The target is archease from an unclassified Nitrospira, and the sequence used here may be just one domain of the protein. The binding site spans a helix with both hydrophobic and acidic side chains, along with neighboring strands and loops.

Target sequence: MTDDMGKAHRFLDEIVLGDLAFEATGNSVSELFAAAGLAVIEVMADPLTVETNWTKDCFLSESELEDLFFEWLNSIVFIKDVEGVVFHKVHAMVRQDSENNLWHLDATLTGDRVDAARQDLRTDVKAVTKHLFEIRHDESGWYARAVLDL

The starting design is a 68-residue minibinder: SSEENRRLARAAIARLREAEKSLSGEDRKKAQAFIAILERQLENPELISSPSLIKRMLDYIDRFLAAQ

A model of the two together, with the target as the first chain:
Amino acid sequence: MTDDMGKAHRFLDEIVLGDLAFEATGNSVSELFAAAGLAVIEVMADPLTVETNWTKDCFLSESELEDLFFEWLNSIVFIKDVEGVVFHKVHAMVRQDSENNLWHLDATLTGDRVDAARQDLRTDVKAVTKHLFEIRHDESGWYARAVLDL
Amino acid sequence: SSEENRRLARAAIARLREAEKSLSGEDRKKAQAFIAILERQLENPELISSPSLIKRMLDYIDRFLAAQ
């Protein structure tokens, strides 16, 4: 699923008015989380027009990987709303902590405060939904699909 | 549970609306943003049923209100 500029995500035709779906892939679970995170930030603004004056680390833990992934994507939307920012890049590192039966995410979101005069702002994302939400791993690697409520 | 999360969200909205009366500028905008987010979560069973999303948001709100 690598497309233009080496991206590991693609947007699907709109399923319902006011929604936007995407698929993402990765050779590792960390690469999948980063690819999906990039998809979410690209919906909201062109990352190439967003400076890097703002940074936030994000740390999440969940017992189920699907729940961690859902919280990851919704955390991006939550941070955008609360901090009034859009994003330039995302970094994600996911690890399994078998001793505690947890998955952990250490992520960094980089961007800047919203500035319509300098940034190519696109679409507001209200939430990431569980409609058609899927994350799986098979012999081909990691795959996910998510639907954004616009 | 989802019922408990809904109760906590509604209580947080009430606290934010009370604080909003004495806020201005960016702080008022942040309070309004938190309310909108909580209202969206109350209307979406999938979001309100996630204990970690609610807990994280309530922690943010508590820190915001404590700073006022």
């Amino acid at each position: 699923m690598t497309d233009d500029m080496g991206k590991a995500h693609r947007f699907l035709d709109e399923i319902v008015l006011g929604d936007l779906a995407f698929e993402a892939t990765g050779n590792s679970v960390s690469e999948l989380f980063a690819a999906a995170g990039l998809a979410v930030i690209e919906v909201m603004a062109d990352p190439l027009t967003v400076e890097t004056n703002w940074t936030k680390d994000c740390f999440l833990s969940e017992s189920e990987l699907e729940d961690l992934f859902f919280e990851w994507l919704n955390s991006i939307v939550f941070i955008k709303d609360v901090e009034g920012v859009v994003f330039h890049k995302v970094h994600a590192m996911v690890r399994q902590d078998s001793e505690n039966n947890l998955w952990h995410l250490d992520a960094t979101l980089t961007g800047d405060r919203v500035d319509a005069a300098r940034q190519d702002l696109r679409t507001d994302v209200k939430a990431v939904t569980k409609h058609l939400f899927e994350i799986r791993h098979d012999e081909s690697g990691w795959y996910a699909r998510a639907v954004l409520d616009l | 549970s989802s019922e408990e999360n809904r109760r906590l969200a509604r209580a947080a909205i009430a606290r934010l609306r009370e604080a909003e009366k004495s806020l201005s500028g960016e702080d008022r905008k942040k309070a309004q943003a938190f309310i909108a987010i909580l209202e969206r979560q109350l209307e979406n069973p999938e979001l309100i049923s996630s204990p970690s999303l609610i807990k994280r948001m309530l922690d943010y709100i508590d820190r915001f209100l404590a700073a006022q």

It meets the target through its second and third helices and the loop between them. All structures and outcomes here are computed, and none comes from an experiment. Each design is compared with the baseline, the best one so far.

What does Glu26Asp do in the binder's second helix? Predicted binding is essentially unchanged, and the baseline stays. Neither acid makes a lasting contact with the target in this pose, so shortening the side chain probably matters little.

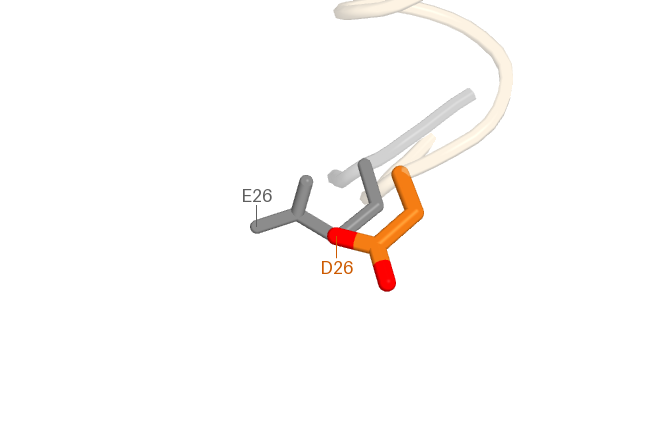
Glu26Asp, with the old side chain gray and the new one orange; target residues, blue in these close-ups, are too distant to appear here. Throughout, dashed lines are the polar contacts of just the one model drawn; only those that persist from model to model count as bonds in the text.

How about Leu47Glu, in the binder's loop? It is predicted to stabilize the complex and becomes the baseline. Leucine rested against the target's Phe70 and Ala127, whereas glutamate forms a backbone-to-backbone hydrogen bond with target Lys130. Binder Ile48 now meets target Ala127 and Thr129, and binder Ser49 bonds through the backbone to Lys130. Binder Glu46 loses its hold on that lysine, and binder Tyr60 its bond to target Lys56. The gain seems to come from a reseated loop.

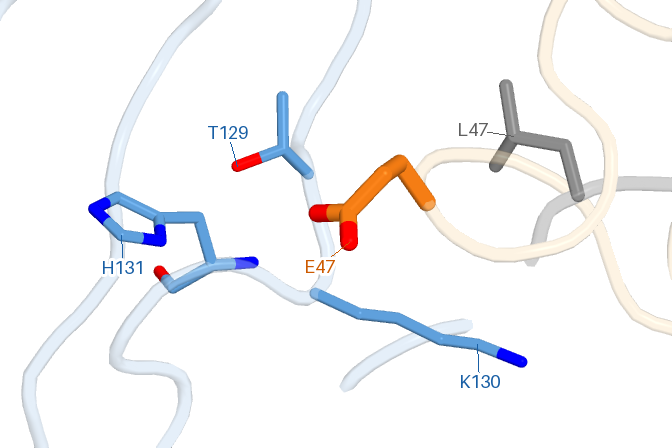
Leu47Glu near target Thr129, Lys130 and His131, with the old binder laid onto the new pose.

What happens when Ala33Asp, Phe34Tyr and Leu53Tyr come together? The design is less likely to bind, by the model. The pose shifts: Asp33 makes no lasting contact, Tyr34 only grazes target Asp81, and position 53 moves from target Asn74 to Phe78. Binder Arg40 gains a salt bridge to target Asp149, but the baseline's bridges from binder Glu26 to target Arg113 and binder Lys30 to target Glu83 disappear. No single substitution can be blamed.

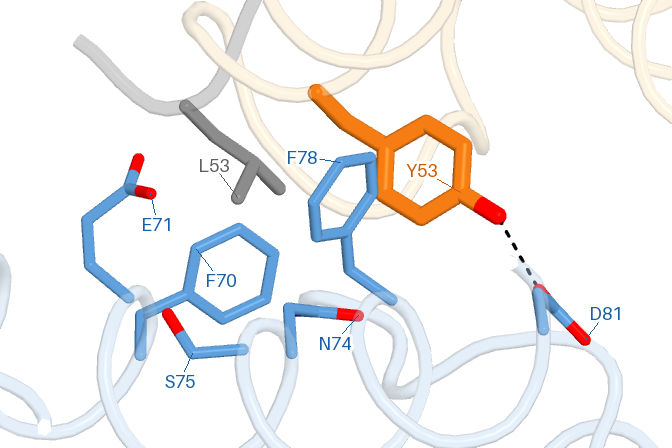
Leu53Tyr among target Phe70, Glu71, Asn74 and Phe78.

Can the second helix take Phe34Glu? This is predicted to destabilize the complex severely, leaving no reliable placement for the binder. Phenylalanine lay against the target's Phe78 and Val82, and burying a charge on that hydrophobic patch is probably costly.

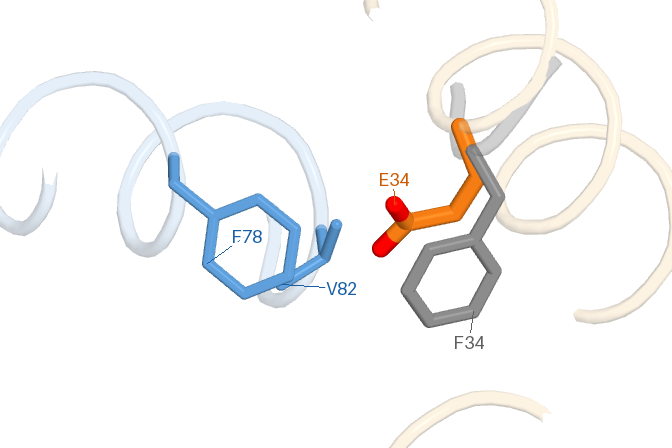
Phe34Glu beside target Phe78 and Val82, with the variant laid onto the earlier design's pose.

What about Ile37His, one turn along? It is predicted to weaken binding. Isoleucine touched the target's Phe78 and Asp81. Histidine keeps Phe78, adds target Val77 and hydrogen-bonds to Asp81, but the loop contacts of binder Glu47 and Ile48 are lost. A local gain apparently comes at the expense of fit elsewhere.

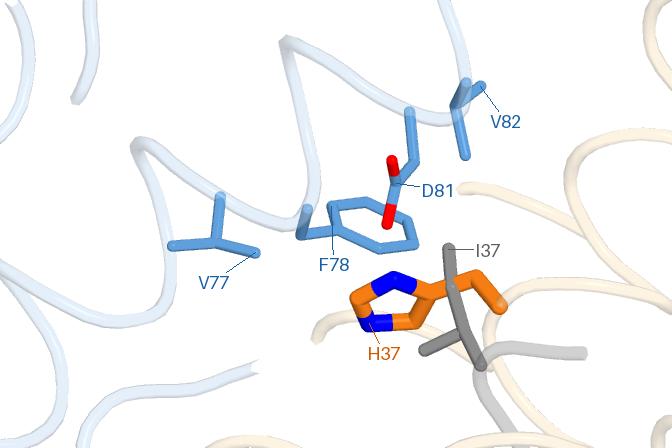
Ile37His with target Val77, Phe78, Asp81 and Val82.

How does the loop respond to Glu47Tyr? By the model, the design is far less likely to bind, and its pose is uncertain. Tyrosine could in principle make the same backbone bond to target Lys130, so that contact does not explain the result. The loop may favor glutamate's charge or polarity over both leucine and a bulky ring.

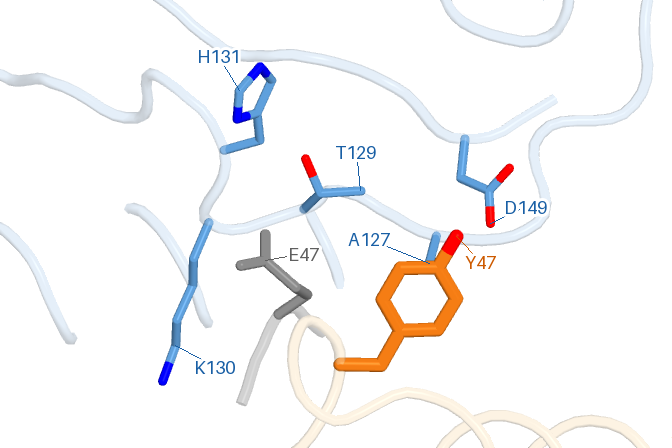
Glu47Tyr near target Ala127, Thr129 and Lys130, with the variant laid onto the earlier design's pose.

What follows from reversing a charge with Arg40Glu? Binding is predicted to weaken sharply, and no dependable pose emerges. The binder's arginine formed a salt bridge with target Asp81, lay along target Lys126 and bonded to its backbone. Glutamate cannot donate that hydrogen bond and would likely repel Asp81.

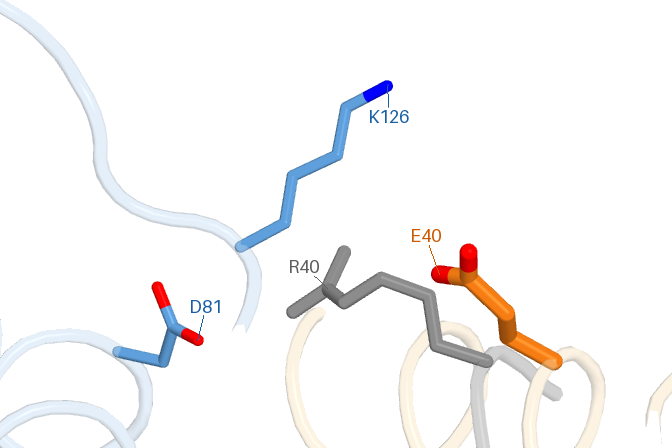
Arg40Glu beside target Asp81 and Lys126.

How do Lys30Leu, Ser49Asn and Leu53Met fare together? They are predicted to destabilize the complex greatly, and the model cannot place the binder with confidence. Lys30 had touched target Val82 and paired with Glu83, Ser49 had its backbone bond to target Lys130, and Leu53 met target Asn74. Losing the salt bridge is one plausible cause, though the effects cannot be separated.

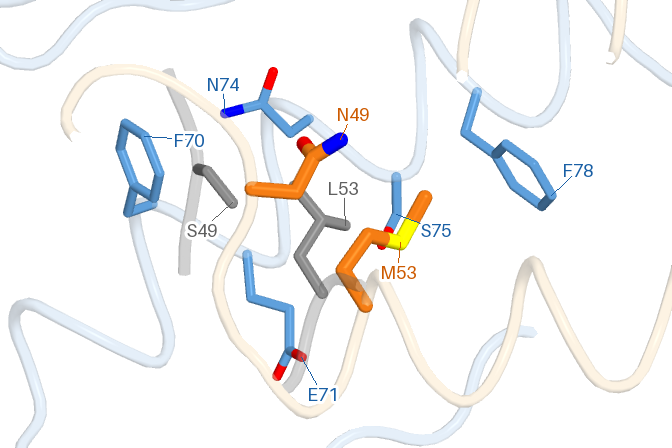
Leu53Met and Ser49Asn, shown with target Phe70, Glu71, Asn74 and Phe78.

What does Phe34Tyr do alone? This design is much less likely to bind, by the model. The ring still sits against target Phe78 and Val82, but binder Lys30 loses both Val82 and its salt bridge to target Glu83. The added hydroxyl may crowd that corner. As with glutamate, a polar group here seems unwelcome.

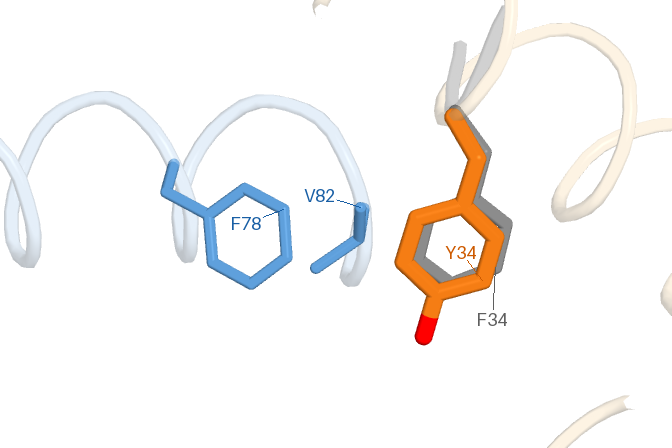
Phe34Tyr against target Phe78 and Val82.

Is there room for Ile37Pro? It is predicted to destabilize the complex. Proline only brushes target Phe78, which isoleucine pressed against, and it tends to distort helices. The salt bridges from binder Glu26 and Lys30 are lost, as is binder Ile48's contact with target Thr129.

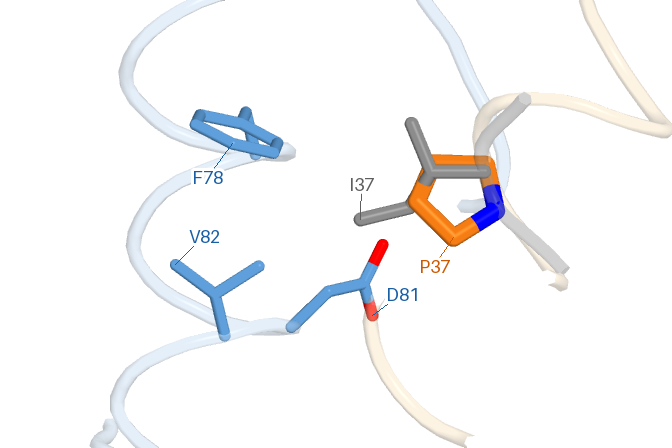
Ile37Pro near target Phe78, Asp81 and Val82.

What comes of Met57Tyr, in the binder's third helix? It is predicted to strengthen binding substantially, and this design becomes the baseline. Both side chains contact target Phe78, and binder Ser50 actually loses target Phe70, so new partners do not explain the gain. A broad, rigid ring may simply cover Phe78 better than flexible methionine does.

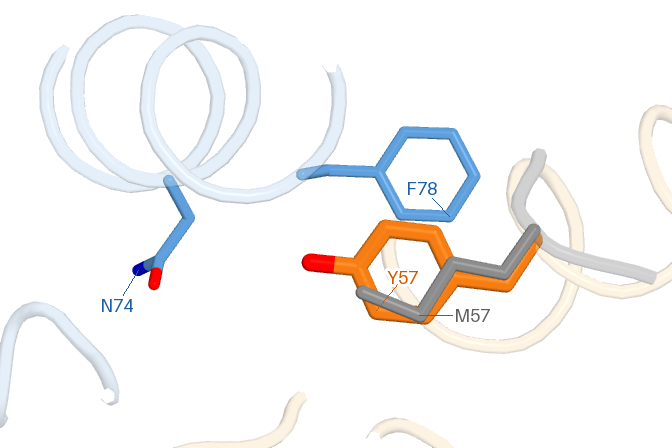
Met57Tyr beside target Asn74 and Phe78.

Does Ser49Ala make a difference? The model finds the design less likely to bind. The backbone bond to target Lys130 survives, and binder Ser50 and Leu53 even gain contact with target Phe70. The contacts leave the loss unexplained, though serine's hydroxyl may help shape the loop.

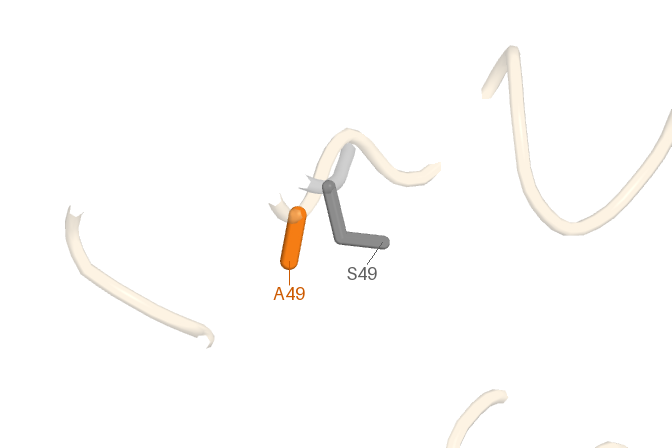
Ser49Ala, with no target residue close enough to be drawn.

What if Lys30Leu joins Ile48Phe and Tyr57Arg? The predicted complex is greatly destabilized, with no trustworthy pose. The design gives up lysine's bridge to target Glu83, enlarges the side chain against target Ala127 and Thr129, and replaces the ring on target Phe78 with a charge. Any of these could contribute.

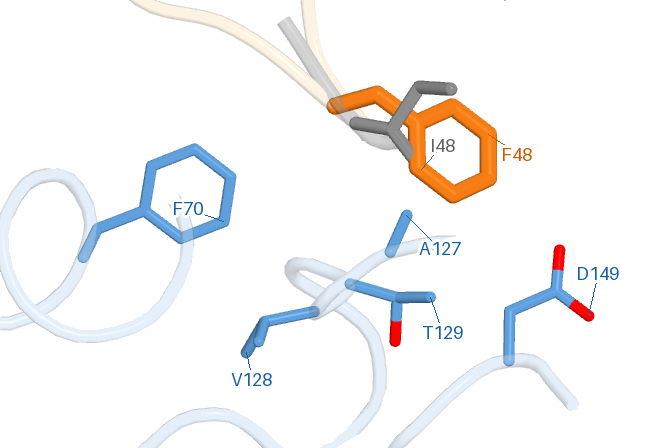
Ile48Phe near target Phe70, Ala127 and Thr129.

And the combination of Ile48Thr, Leu53Gln and Arg56Glu? It is predicted to weaken binding considerably. Thr48 leaves target Ala127 and Thr129 and only skims Phe70, while Gln53 keeps target Glu71 but loses Asn74. Arg56 had touched target Leu60 and formed a salt bridge with Glu71, where Glu56 now puts like charges close together. Repulsion and poorer packing probably outweigh the contacts that binder Arg40 and Tyr60 gain.

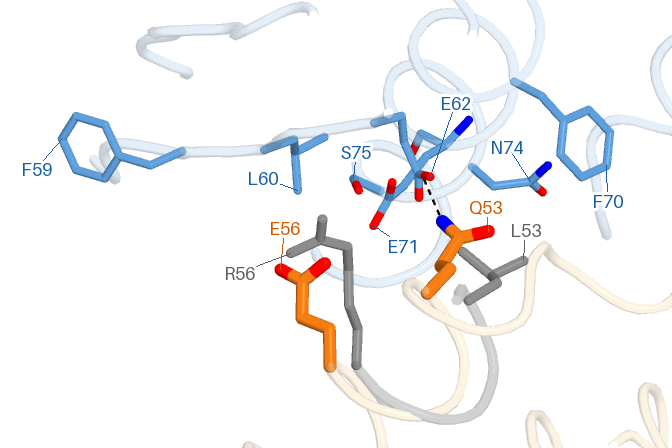
Leu53Gln and Arg56Glu among target Leu60, Glu62, Glu71 and Asn74.

Where do Glu26Ser, Ile48Val and Tyr60His lead? The result is far less likely to bind, by the model. Ser26 loses the salt bridge to target Arg113, and the shorter Val48 keeps target Ala127 but not Thr129. His60 still meets target Phe78, as tyrosine did. The lost contacts may add up, but none is tested alone.

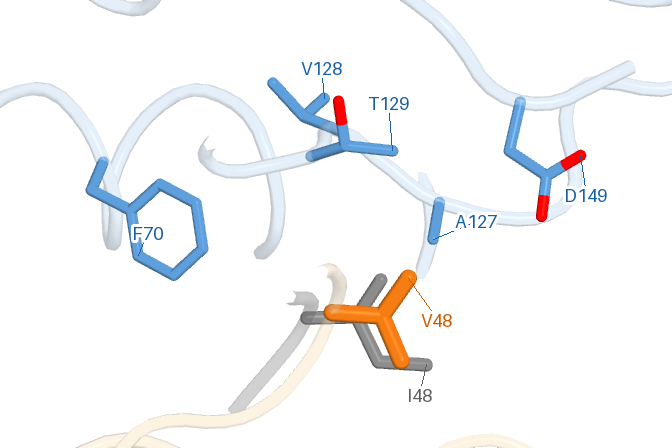
Ile48Val near target Phe70, Ala127 and Thr129.

What is the effect of Arg56His? The predicted stability of the complex stays about level, so the baseline is kept. Histidine still touches target Leu60 and replaces the salt bridge to target Glu71 with a hydrogen bond and close contact. Binder Ala33 and Leu53 also gain target Val82 and Phe70, respectively. A hydrogen-bond donor may be enough here.

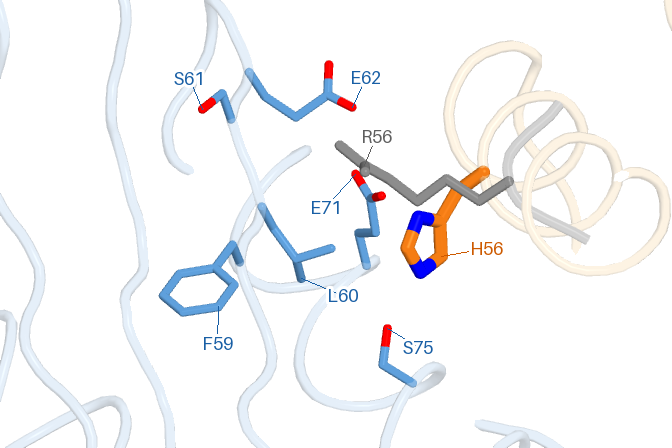
Arg56His with target Leu60, Glu62 and Glu71.

Does the loop notice Glu46Asp? The design is about as likely to bind as the baseline, by the model, and is not carried forward. Either acid only grazes target Lys130. Binder Glu47 loses a hydrogen bond to the backbone of target His131, apparently at little cost.

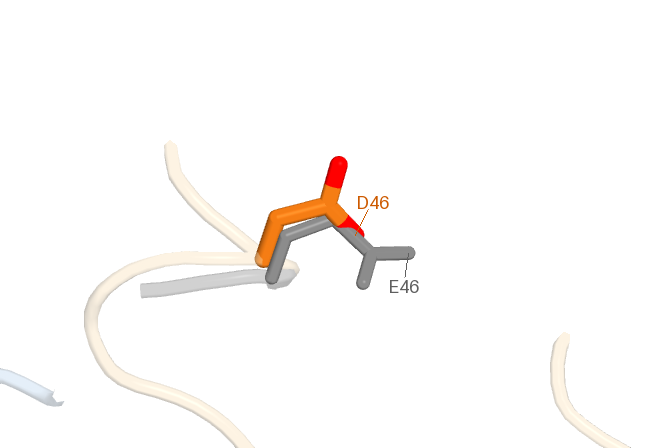
Glu46Asp, with no target residue near enough to be drawn.

What changes with Ser52Asn in the third helix? Predicted binding holds roughly steady, and the baseline again stays. Asparagine preserves serine's hydrogen bond to target Glu62 and adds some packing against it. Either small polar side chain seems to serve.

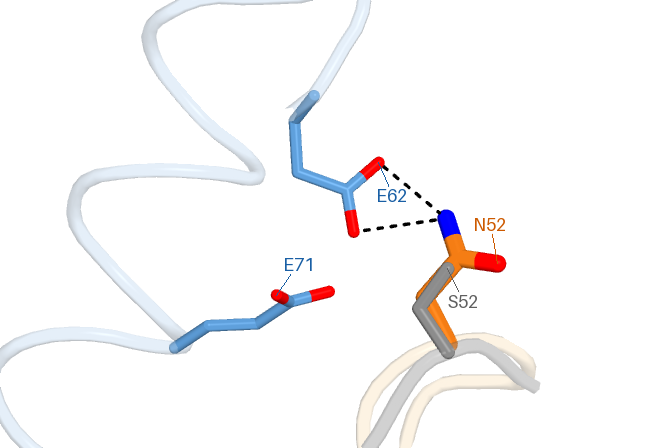
Ser52Asn beside target Glu62 and Glu71.

How do Glu26Asp, Phe34Met and Asn44Arg behave together? They are predicted to strengthen binding and become the baseline. Asp26 keeps the salt bridge to target Arg113, while Met34 retains target Val82 but leaves Phe78. Arg44 forms a salt bridge with target Asp149, where asparagine had no lasting contact. Binder Ala33 and Tyr60 gain Val82, and binder Ser52 bonds to target Glu71, though binder Glu47 loses target His131. The new bridge is a plausible contributor, but it is never tested alone.

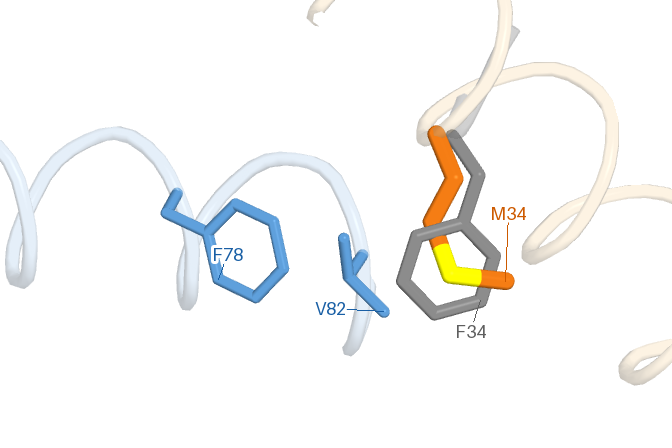
Phe34Met beside target Phe78 and Val82.

This is the best design overall, carrying Glu26Asp, Phe34Met, Asn44Arg, Leu47Glu and Met57Tyr. By the model, it is far more likely to bind than the starting design, and its interface is predicted with confidence.

Final sequence: SSEENRRLARAAIARLREAEKSLSGDDRKKAQAMIAILERQLERPEEISSPSLIKRYLDYIDRFLAAQ

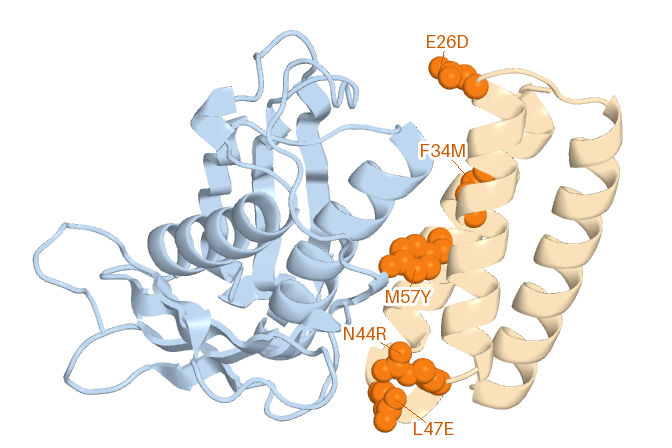
The final complex, with the target pale blue, the binder pale orange and side chains that differ from the start as orange spheres.

What this target appears to want is a well-covered hydrophobic patch at its Phe78 and Val82. There the predictions favor tyrosine at binder position 57, isoleucine at 37 and a nonpolar side chain at 34, with Tyr60 alongside. In the binder's loop they favor Glu47 and Ser49, whose backbones meet target Lys130, while Ile48 covers target Ala127 and Thr129.

Around that core, the favored designs match the target's charges: an acid at binder position 26 for target Arg113, lysine at 30 for Glu83, arginine at 44 for Asp149, and hydrogen-bond donors at 52 and 56 for Glu62 and Glu71. Binder Arg40, beside target Lys126, is also worth keeping. The predictions argue against glutamate or tyrosine at 34, histidine or proline at 37, glutamate at 40, tyrosine at 47 and alanine at 49. An acid at 56 and leucine at 30 also look unfavorable, though both appear only in combination with other substitutions.